Fitting a nanobody to a leucine-rich face of Neobacillus HPr

A surface made mostly of leucine, valine, methionine and threonine poses an awkward chemical problem. It offers plenty of hydrocarbon to bury, but few charges or strongly directional groups to hold a partner in one orientation. That was the situation on this HPr family phosphocarrier protein from Neobacillus, where the site ran across helices and loops and also included an arginine and a lysine.

Target sequence: MMQQTVELNNMDVLGLKPITQLVQEASRFHSEISLTHKGRKVNLKSLLGVTTLMLGNKQKVTIETSGQDEKEALEHLLKKLESFS

Starting nanobody (VHH): QVQLVETGGGLVQPGGSLRLSCTASGFTDGIYISNWVRQAPGKGLEWLSGILSVDDRTSYADSVKGRFTISRDNAKNTLYLQMNSLQPDDTAVYFCARLDLYLDGGIFTAMIYWGQGTQVTVSS

A model of the two together, with the target as the first chain:
Amino acid sequence: MMQQTVELNNMDVLGLKPITQLVQEASRFHSEISLTHKGRKVNLKSLLGVTTLMLGNKQKVTIETSGQDEKEALEHLLKKLESFS
Amino acid sequence: QVQLVETGGGLVQPGGSLRLSCTASGFTDGIYISNWVRQAPGKGLEWLSGILSVDDRTSYADSVKGRFTISRDNAKNTLYLQMNSLQPDDTAVYFCARLDLYLDGGIFTAMIYWGQGTQVTVSS
Repeated sequence: MMQQTVELNNMDVLGLKPITQLVQEASRFHSEISLTHKGRKVNLKSLLGVTTLMLGNKQKVTIETSGQDEKEALEHLLKKLESFS
Repeated sequence: QVQLVETGGGLVQPGGSLRLSCTASGFTDGIYISNWVRQAPGKGLEWLSGILSVDDRTSYADSVKGRFTISRDNAKNTLYLQMNSLQPDDTAVYFCARLDLYLDGGIFTAMIYWGQGTQVTVSS
């Protein structure tokens, strides 16, 4: 299992576009992937789950990956989050 | 055909209160988040608050937490924003926005619907 906390930036006002892209990218990996915000953990492969976090700019989230491709998944998703500009 | 209509804007003195309403029509039942967003003169959109349809869990921007309260009346298809302790920098056009979540052909889909906005002006 691997994890990393990051701060969200460059989200639109409702965050739909960046959240949709993140869910799509997470769905490409075999690993279980979760996103935690303020103690609420959701499946990062679930658009429903992630949107219920009501995420916005300057909020901190933790990505956890667990499985055969957990390292590749975490590195890819962190790069995606940083490229939201 | 879906529609969101905001009402309740107006002129209020500093320290005053207003309650905004947003009536929804034409939507199907489902999972959605109803939101209040504002746009002050010459500025971008600012998210204020959201409420989740399945359990009424709420979230607030730090700028309005403690002063604004989001709520809804499902029987009336109406979303509310109670705004207290209003100050001049709360002057803006206030929009309701609805994020609907559904599966379309096995693909997760979300849609955003916007009302036309209601003006709130806080001035002496």

Every structure and binding outcome here was predicted, and none was measured. Residues are numbered sequentially along each chain, without an antibody numbering scheme.

In the starting model, CDR1 placed I31 against target L48, I33 against target T51 and M54, and N35 against target L14. In CDR2, L52 rested on target T52 and S59 on target M54, while R57 lay against target R40 and hydrogen-bonded to the backbone of target T52. CDR3 covered target L14, L16, L47, L48 and T51 using L99, L101, F108, A110 and I112. Framework residues V37, L45, W47 and W114 surrounded target V13. Each mutant was made from, and compared with, the best design so far, which I call the parent.

The first mutant combined N35→F in CDR1 with F108→V in CDR3, and it ranked far worse. In the parent, N35 had met target L14 and F108 had met target L47. The mutant could not be placed reliably on the target, so there were no new contacts to inspect. A phenyl ring may have been too bulky at position 35, but the two effects could not be separated.

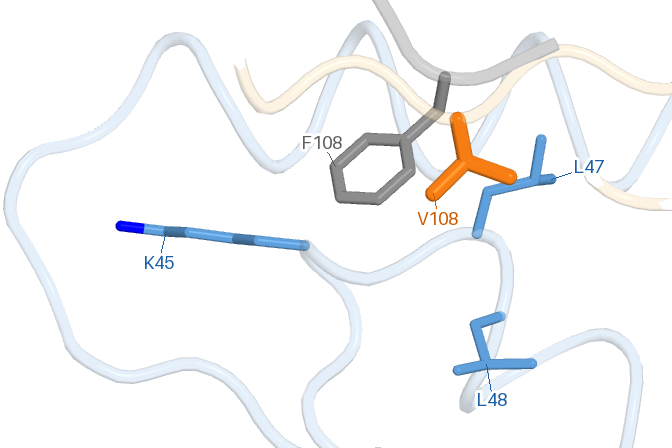
F108→V laid onto the parent's pose near target K45, L47 and L48, with the old side chain gray, the new one orange and target residues blue. These views use one predicted model apiece and draw its polar contacts as dashes; a bond that most other predictions lack is treated as absent in the text.

With I31→L in CDR1 and R57→N in CDR2, computed binding went down sharply. No dependable complex emerged. Leucine moved the branch point of the side chain that had touched target L48, and asparagine may have been too short to reach the backbone of target T52. Any relief from removing a positive charge beside target R40 was not enough to carry the pair.

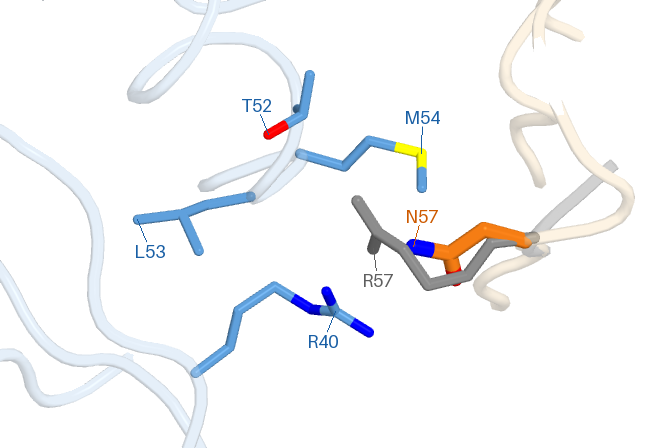
R57→N overlaid on the parent's pose, with target R40, T52, L53 and M54.

Pairing T58→R in CDR2 with A110→V in CDR3 made predicted binding much weaker. T58 had only grazed target M54, whereas the methyl group of A110 had sat against target L16. Both replacements added bulk, so crowding was plausible, although the mutant's placement was too uncertain to show it.

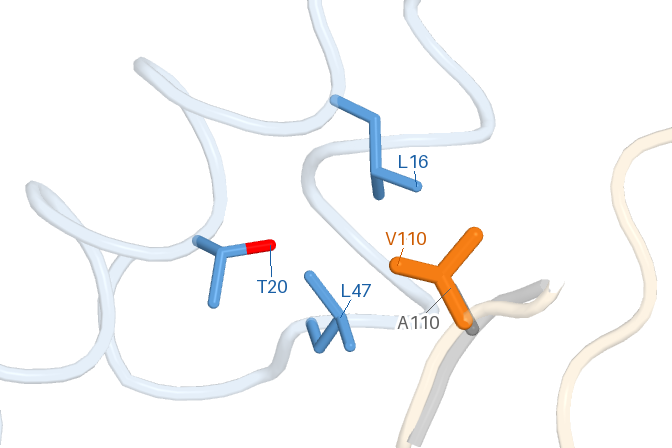
A110→V on the parent's pose, beside target L16, T20 and L47.

The mutant carrying D55→G in CDR2 and F108→V underperformed badly in silico. D55 had no persistent contact with the target, while F108 had leaned on target L47. With no trustworthy model of the new complex, the loss could have reflected altered packing, a looser CDR2, or both.

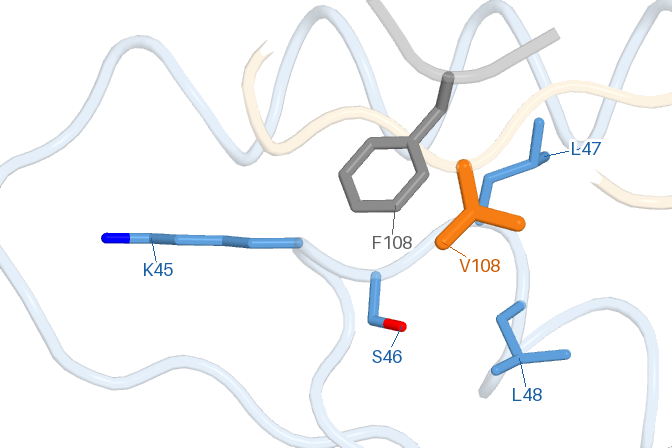
F108→V superimposed on the parent's pose, with target K45, S46, L47 and L48.

Two CDR3 replacements, T109→V and I112→F, greatly decreased predicted affinity. T109 had just brushed target L47, but I112 had fitted against both target L14 and L16. A rigid aromatic ring may have suited those leucines less well than an aliphatic chain did. That remained a guess, given the second replacement and the lack of a credible binding geometry.

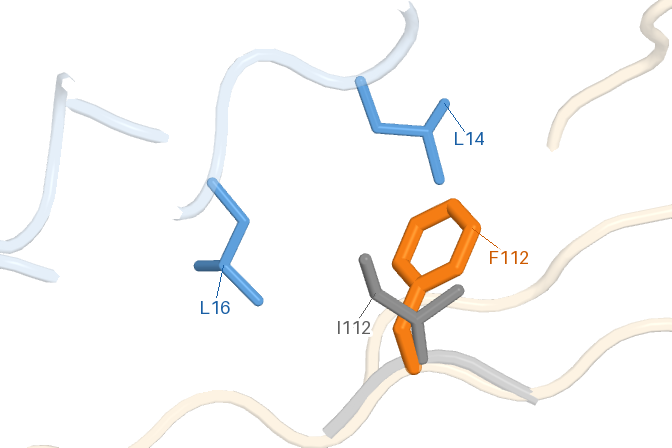
I112→F laid onto the parent's pose next to target L14 and L16.

R57→T together with F108→I ranked far worse. The prediction did not settle on a convincing arrangement. Threonine lacked the reach with which R57 had contacted target R40 and the backbone of target T52, and isoleucine presented a different shape to target L47. Keeping position 108 hydrophobic was evidently not sufficient in this combination.

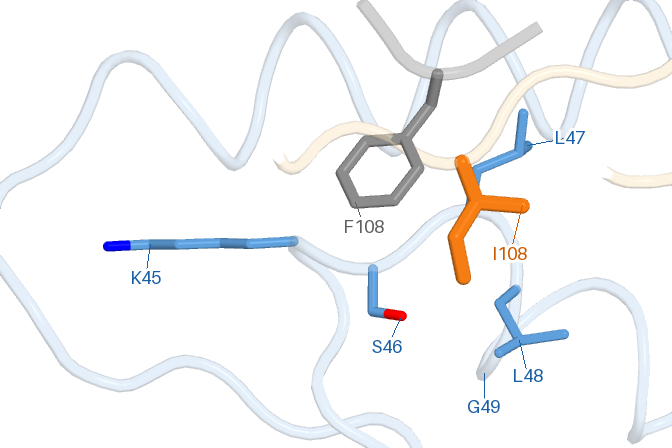
F108→I on the parent's pose, with target K45, S46, L47, L48 and G49.

When A110→E was made alone, computed binding went down. The alanine had been in contact with target L16, and the glutamate mutant had no well-defined placement. A likely explanation was that a longer, charged side chain would have to shed water beside a leucine that offered it no polar partner.

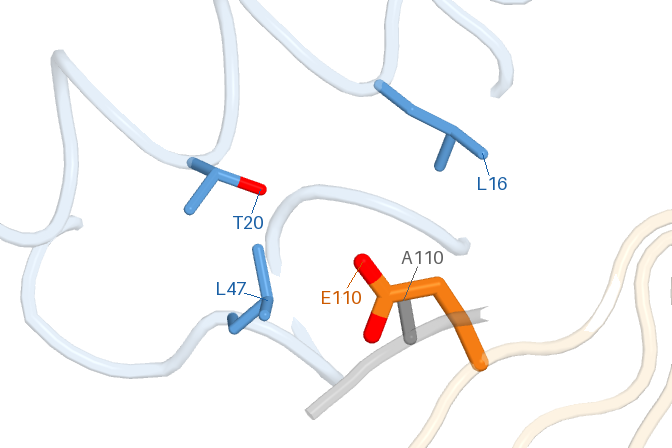
A110→E with target L16, T20 and L47.

Combining S53→N in CDR2 with F108→V left predicted binding far weaker. S53 had made no lasting target contact, so the only direct interaction at stake was that of F108 with target L47. The mutant gave no reliable complex. Valine at 108 had now appeared repeatedly in poor mutants, but always with another replacement that might have been responsible.

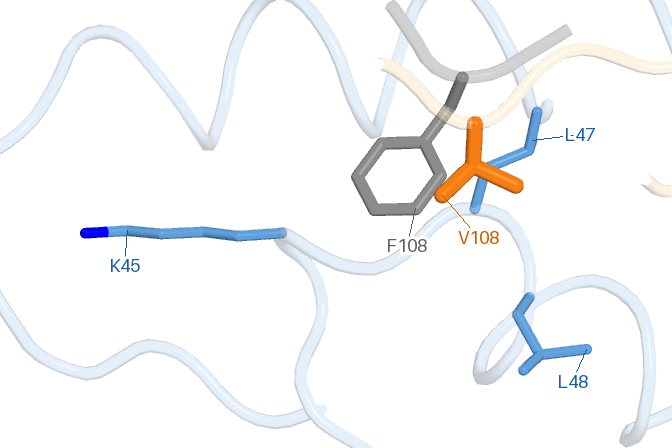
F108→V overlaid on the parent's pose near target K45, L47 and L48.

For I33→F in CDR1 plus A110→S, predicted affinity decreased steeply. I33 had spanned target T51 and M54, and A110 had touched target L16. One replacement enlarged a packed side chain and the other brought a hydroxyl to a nonpolar contact. Either could have been costly, and the modelled complex was too doubtful to distinguish them.

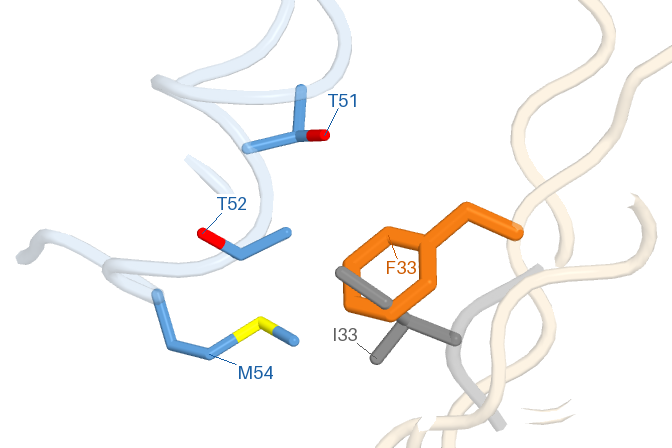
I33→F with target T51, T52 and M54.

The single replacement I112→L in CDR3 ranked better. Isoleucine had touched target L14 and L16, whereas leucine kept only L14. Binder A110 also lost its contact with target L16, as did binder W114 with target V13. These contacts did not explain the gain. The mutant, carrying L112, became the parent.

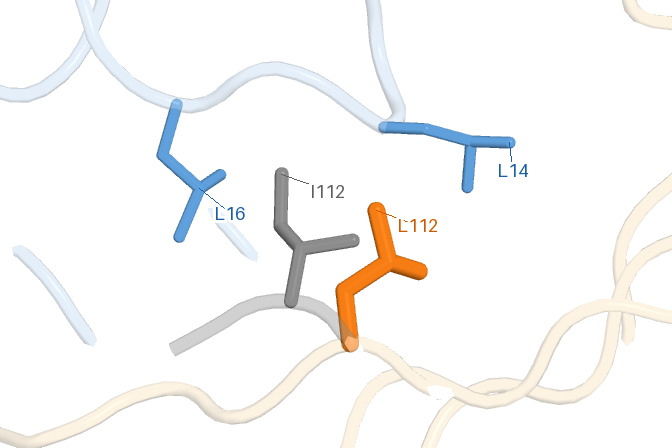
I112→L with target L14 and L16.

On that parent, F108→T left computed binding about the same. Phenylalanine had contacted target L47 and L48 in this background, and threonine reached both as well. Binder I31 picked up a contact with target L48, and binder A110 regained target L16. An aromatic ring was therefore dispensable here, perhaps because the smaller residue let its neighbors settle closer. The replacement was not kept, and the parent retained F108.

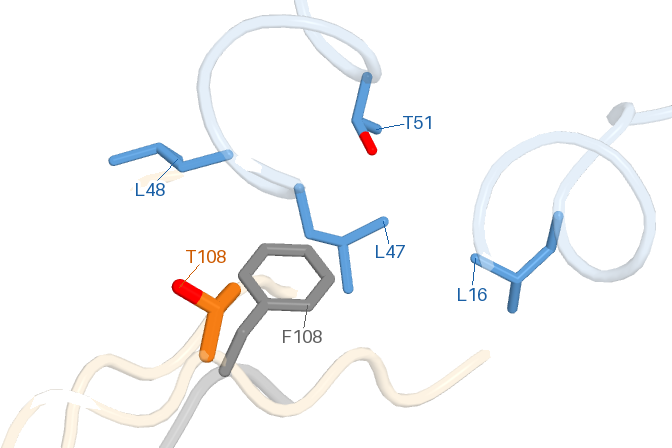
F108→T with target L16, L47, L48 and T51.

S59→R in CDR2 with L101→K in CDR3 underperformed the parent by a wide margin in silico. S59 had rested against target M54, and L101 against target L48 and T51. No believable docking remained. Both replacements put long cationic chains against uncharged side chains, on a site that already bore positive charge, so either may have been unfavorable.

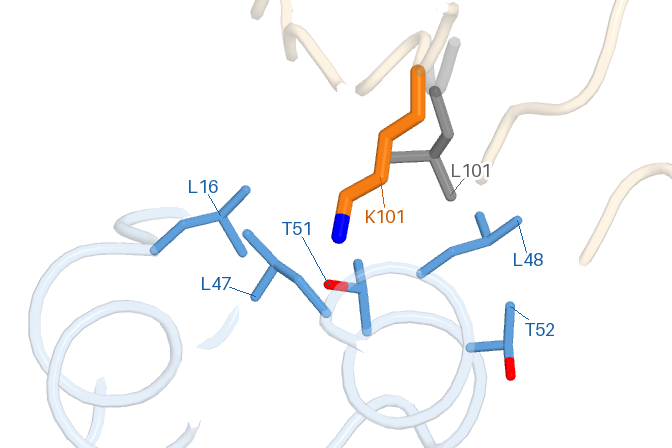
L101→K laid onto the parent's pose, with target L16, L47, L48, T51 and T52.

With D56→N in CDR2 and F108→V, predicted binding was much weaker. D56 had no regular partner on the target, F108 had covered target L47 and L48, and the mutant's position was unresolved. Since threonine had been tolerated at 108, loss of the ring alone was a poor explanation. Valine's lack of a hydroxyl or the loss of charge at 56 might have mattered instead.

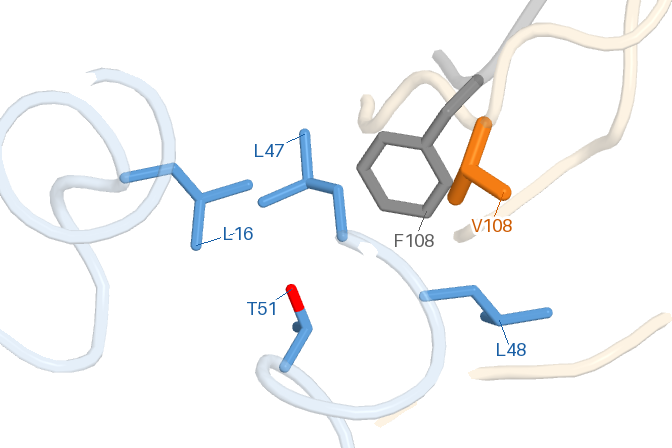
F108→V on the parent's pose, beside target L16, L47, L48 and T51.

Making F108→T and L112→I together increased predicted affinity. T108 kept the contacts with target L47 and L48, while the restored I112 reached target L16 as well as L14. Binder I31, A110 and W114 recovered their contacts with target L48, L16 and V13, respectively. This mutant became the parent, and it differed from the start only by F108→T. The two positions appeared to be coupled: leucine at 112 had ranked better alongside F108, but isoleucine ranked better alongside T108.

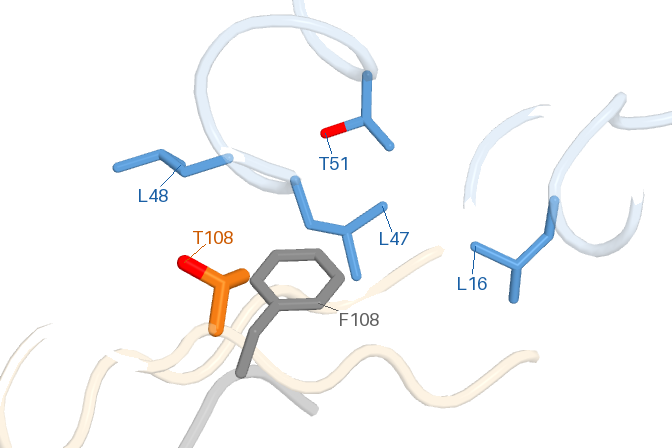
F108→T shown against target L16, L47, L48 and T51.

D55→G, this time by itself, sent computed binding far down. The aspartate had held no steady contact with the target, and the mutant could not be positioned with confidence, so contacts offered no explanation. Glycine may have made CDR2 too flexible, or the negative charge may have eased the approach of binder R57 to target R40. The result also meant that the earlier pairing of D55→G with F108→V said little about valine.

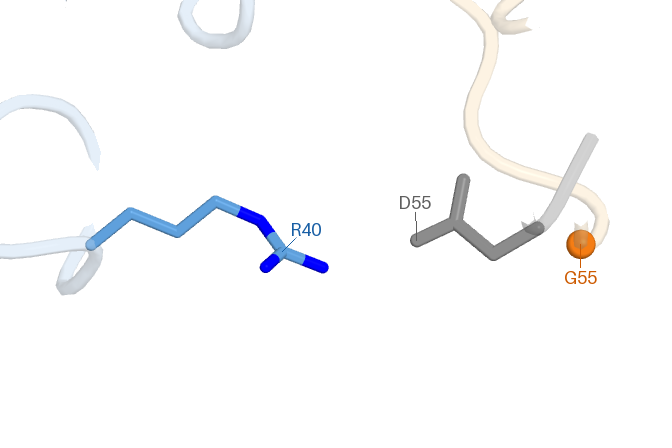
D55→G overlaid on the parent's pose, with target R40.

The mutant with D29→S in CDR1 and L103→E in CDR3 outperformed the parent in silico. Position 29 had no consistent target contact before or after, and position 103 went from none to a glancing touch on target L48. That seemed too little to account for the gain. An effect on loop shape or charge distribution was possible, but neither replacement was tested alone. Both were carried forward.

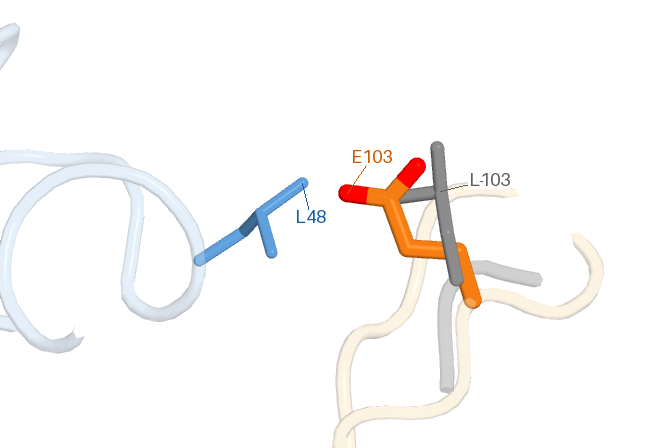
L103→E with target L48.

After L52→N in CDR2, predicted affinity decreased greatly. Leucine had lain against target T52, and asparagine instead formed a hydrogen bond to that residue's backbone. The nanobody shifted on the target, and binder R57 lost its own hydrogen bond to the same residue. The mutant seemed to have traded one hydrogen bond for another while giving up nonpolar packing, and the parent was kept.

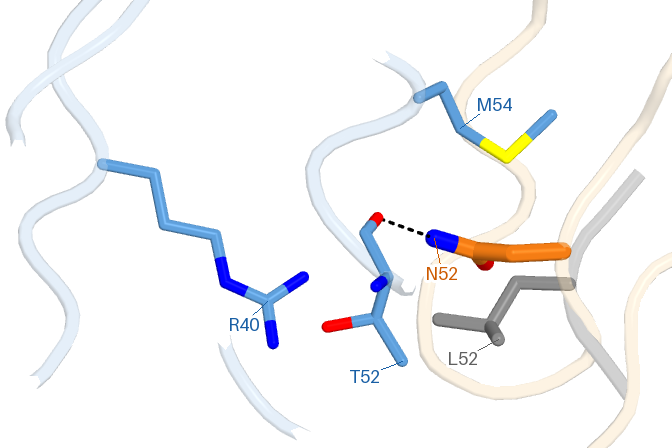
L52→N with target R40, T52 and M54.

The best design overall carried D29→S, L103→E and F108→T. It ranked far better than the start, although confidence in its predicted interface was only moderate.

Final nanobody: QVQLVETGGGLVQPGGSLRLSCTASGFTSGIYISNWVRQAPGKGLEWLSGILSVDDRTSYADSVKGRFTISRDNAKNTLYLQMNSLQPDDTAVYFCARLDLYEDGGITTAMIYWGQGTQVTVSS

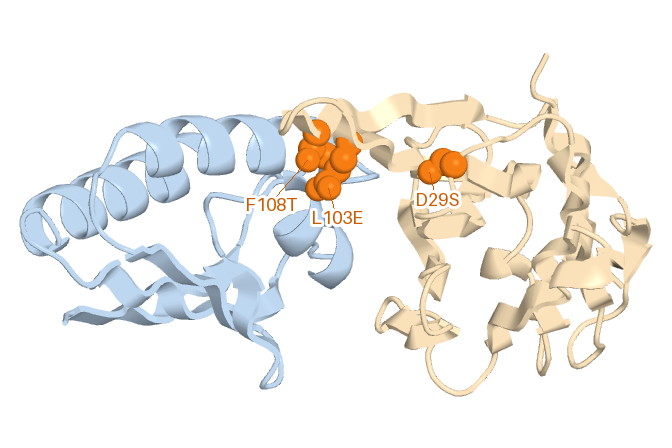
The whole final complex, with the target pale blue, the binder pale orange and the side chains that differ from the start as orange spheres.

Taken together, the predictions favored a broad, mostly aliphatic binding surface. In CDR3, that meant L99, A110 and I112 on target L16, L101 on target L48 and T51, and a compact threonine at 108 on target L47, best paired with isoleucine at 112. CDR1 supplied I31 for target L48, I33 for target T51 and M54, and N35 for target L14. Framework V37, L45 and W114 enclosed target V13, though they were never varied. In CDR2, the favored arrangement kept a nonpolar L52 on target T52, a small S59 on target M54, and the long R57 reaching the backbone of target T52. Like charges persisted between binder R57 and target R40, and between binder K65 and target K38, without evidence that removing them would help.

The clearest things to avoid, each tested alone, were glutamate at binder position 110, asparagine at 52 and glycine in place of D55, even though D55 made no steady contact. More tentatively, because they came only in pairs, the predictions disfavored aromatic rings at 33, 35 and 112, positive charges at 58, 59 and 101, shorter residues at 57, and valine or isoleucine at 108.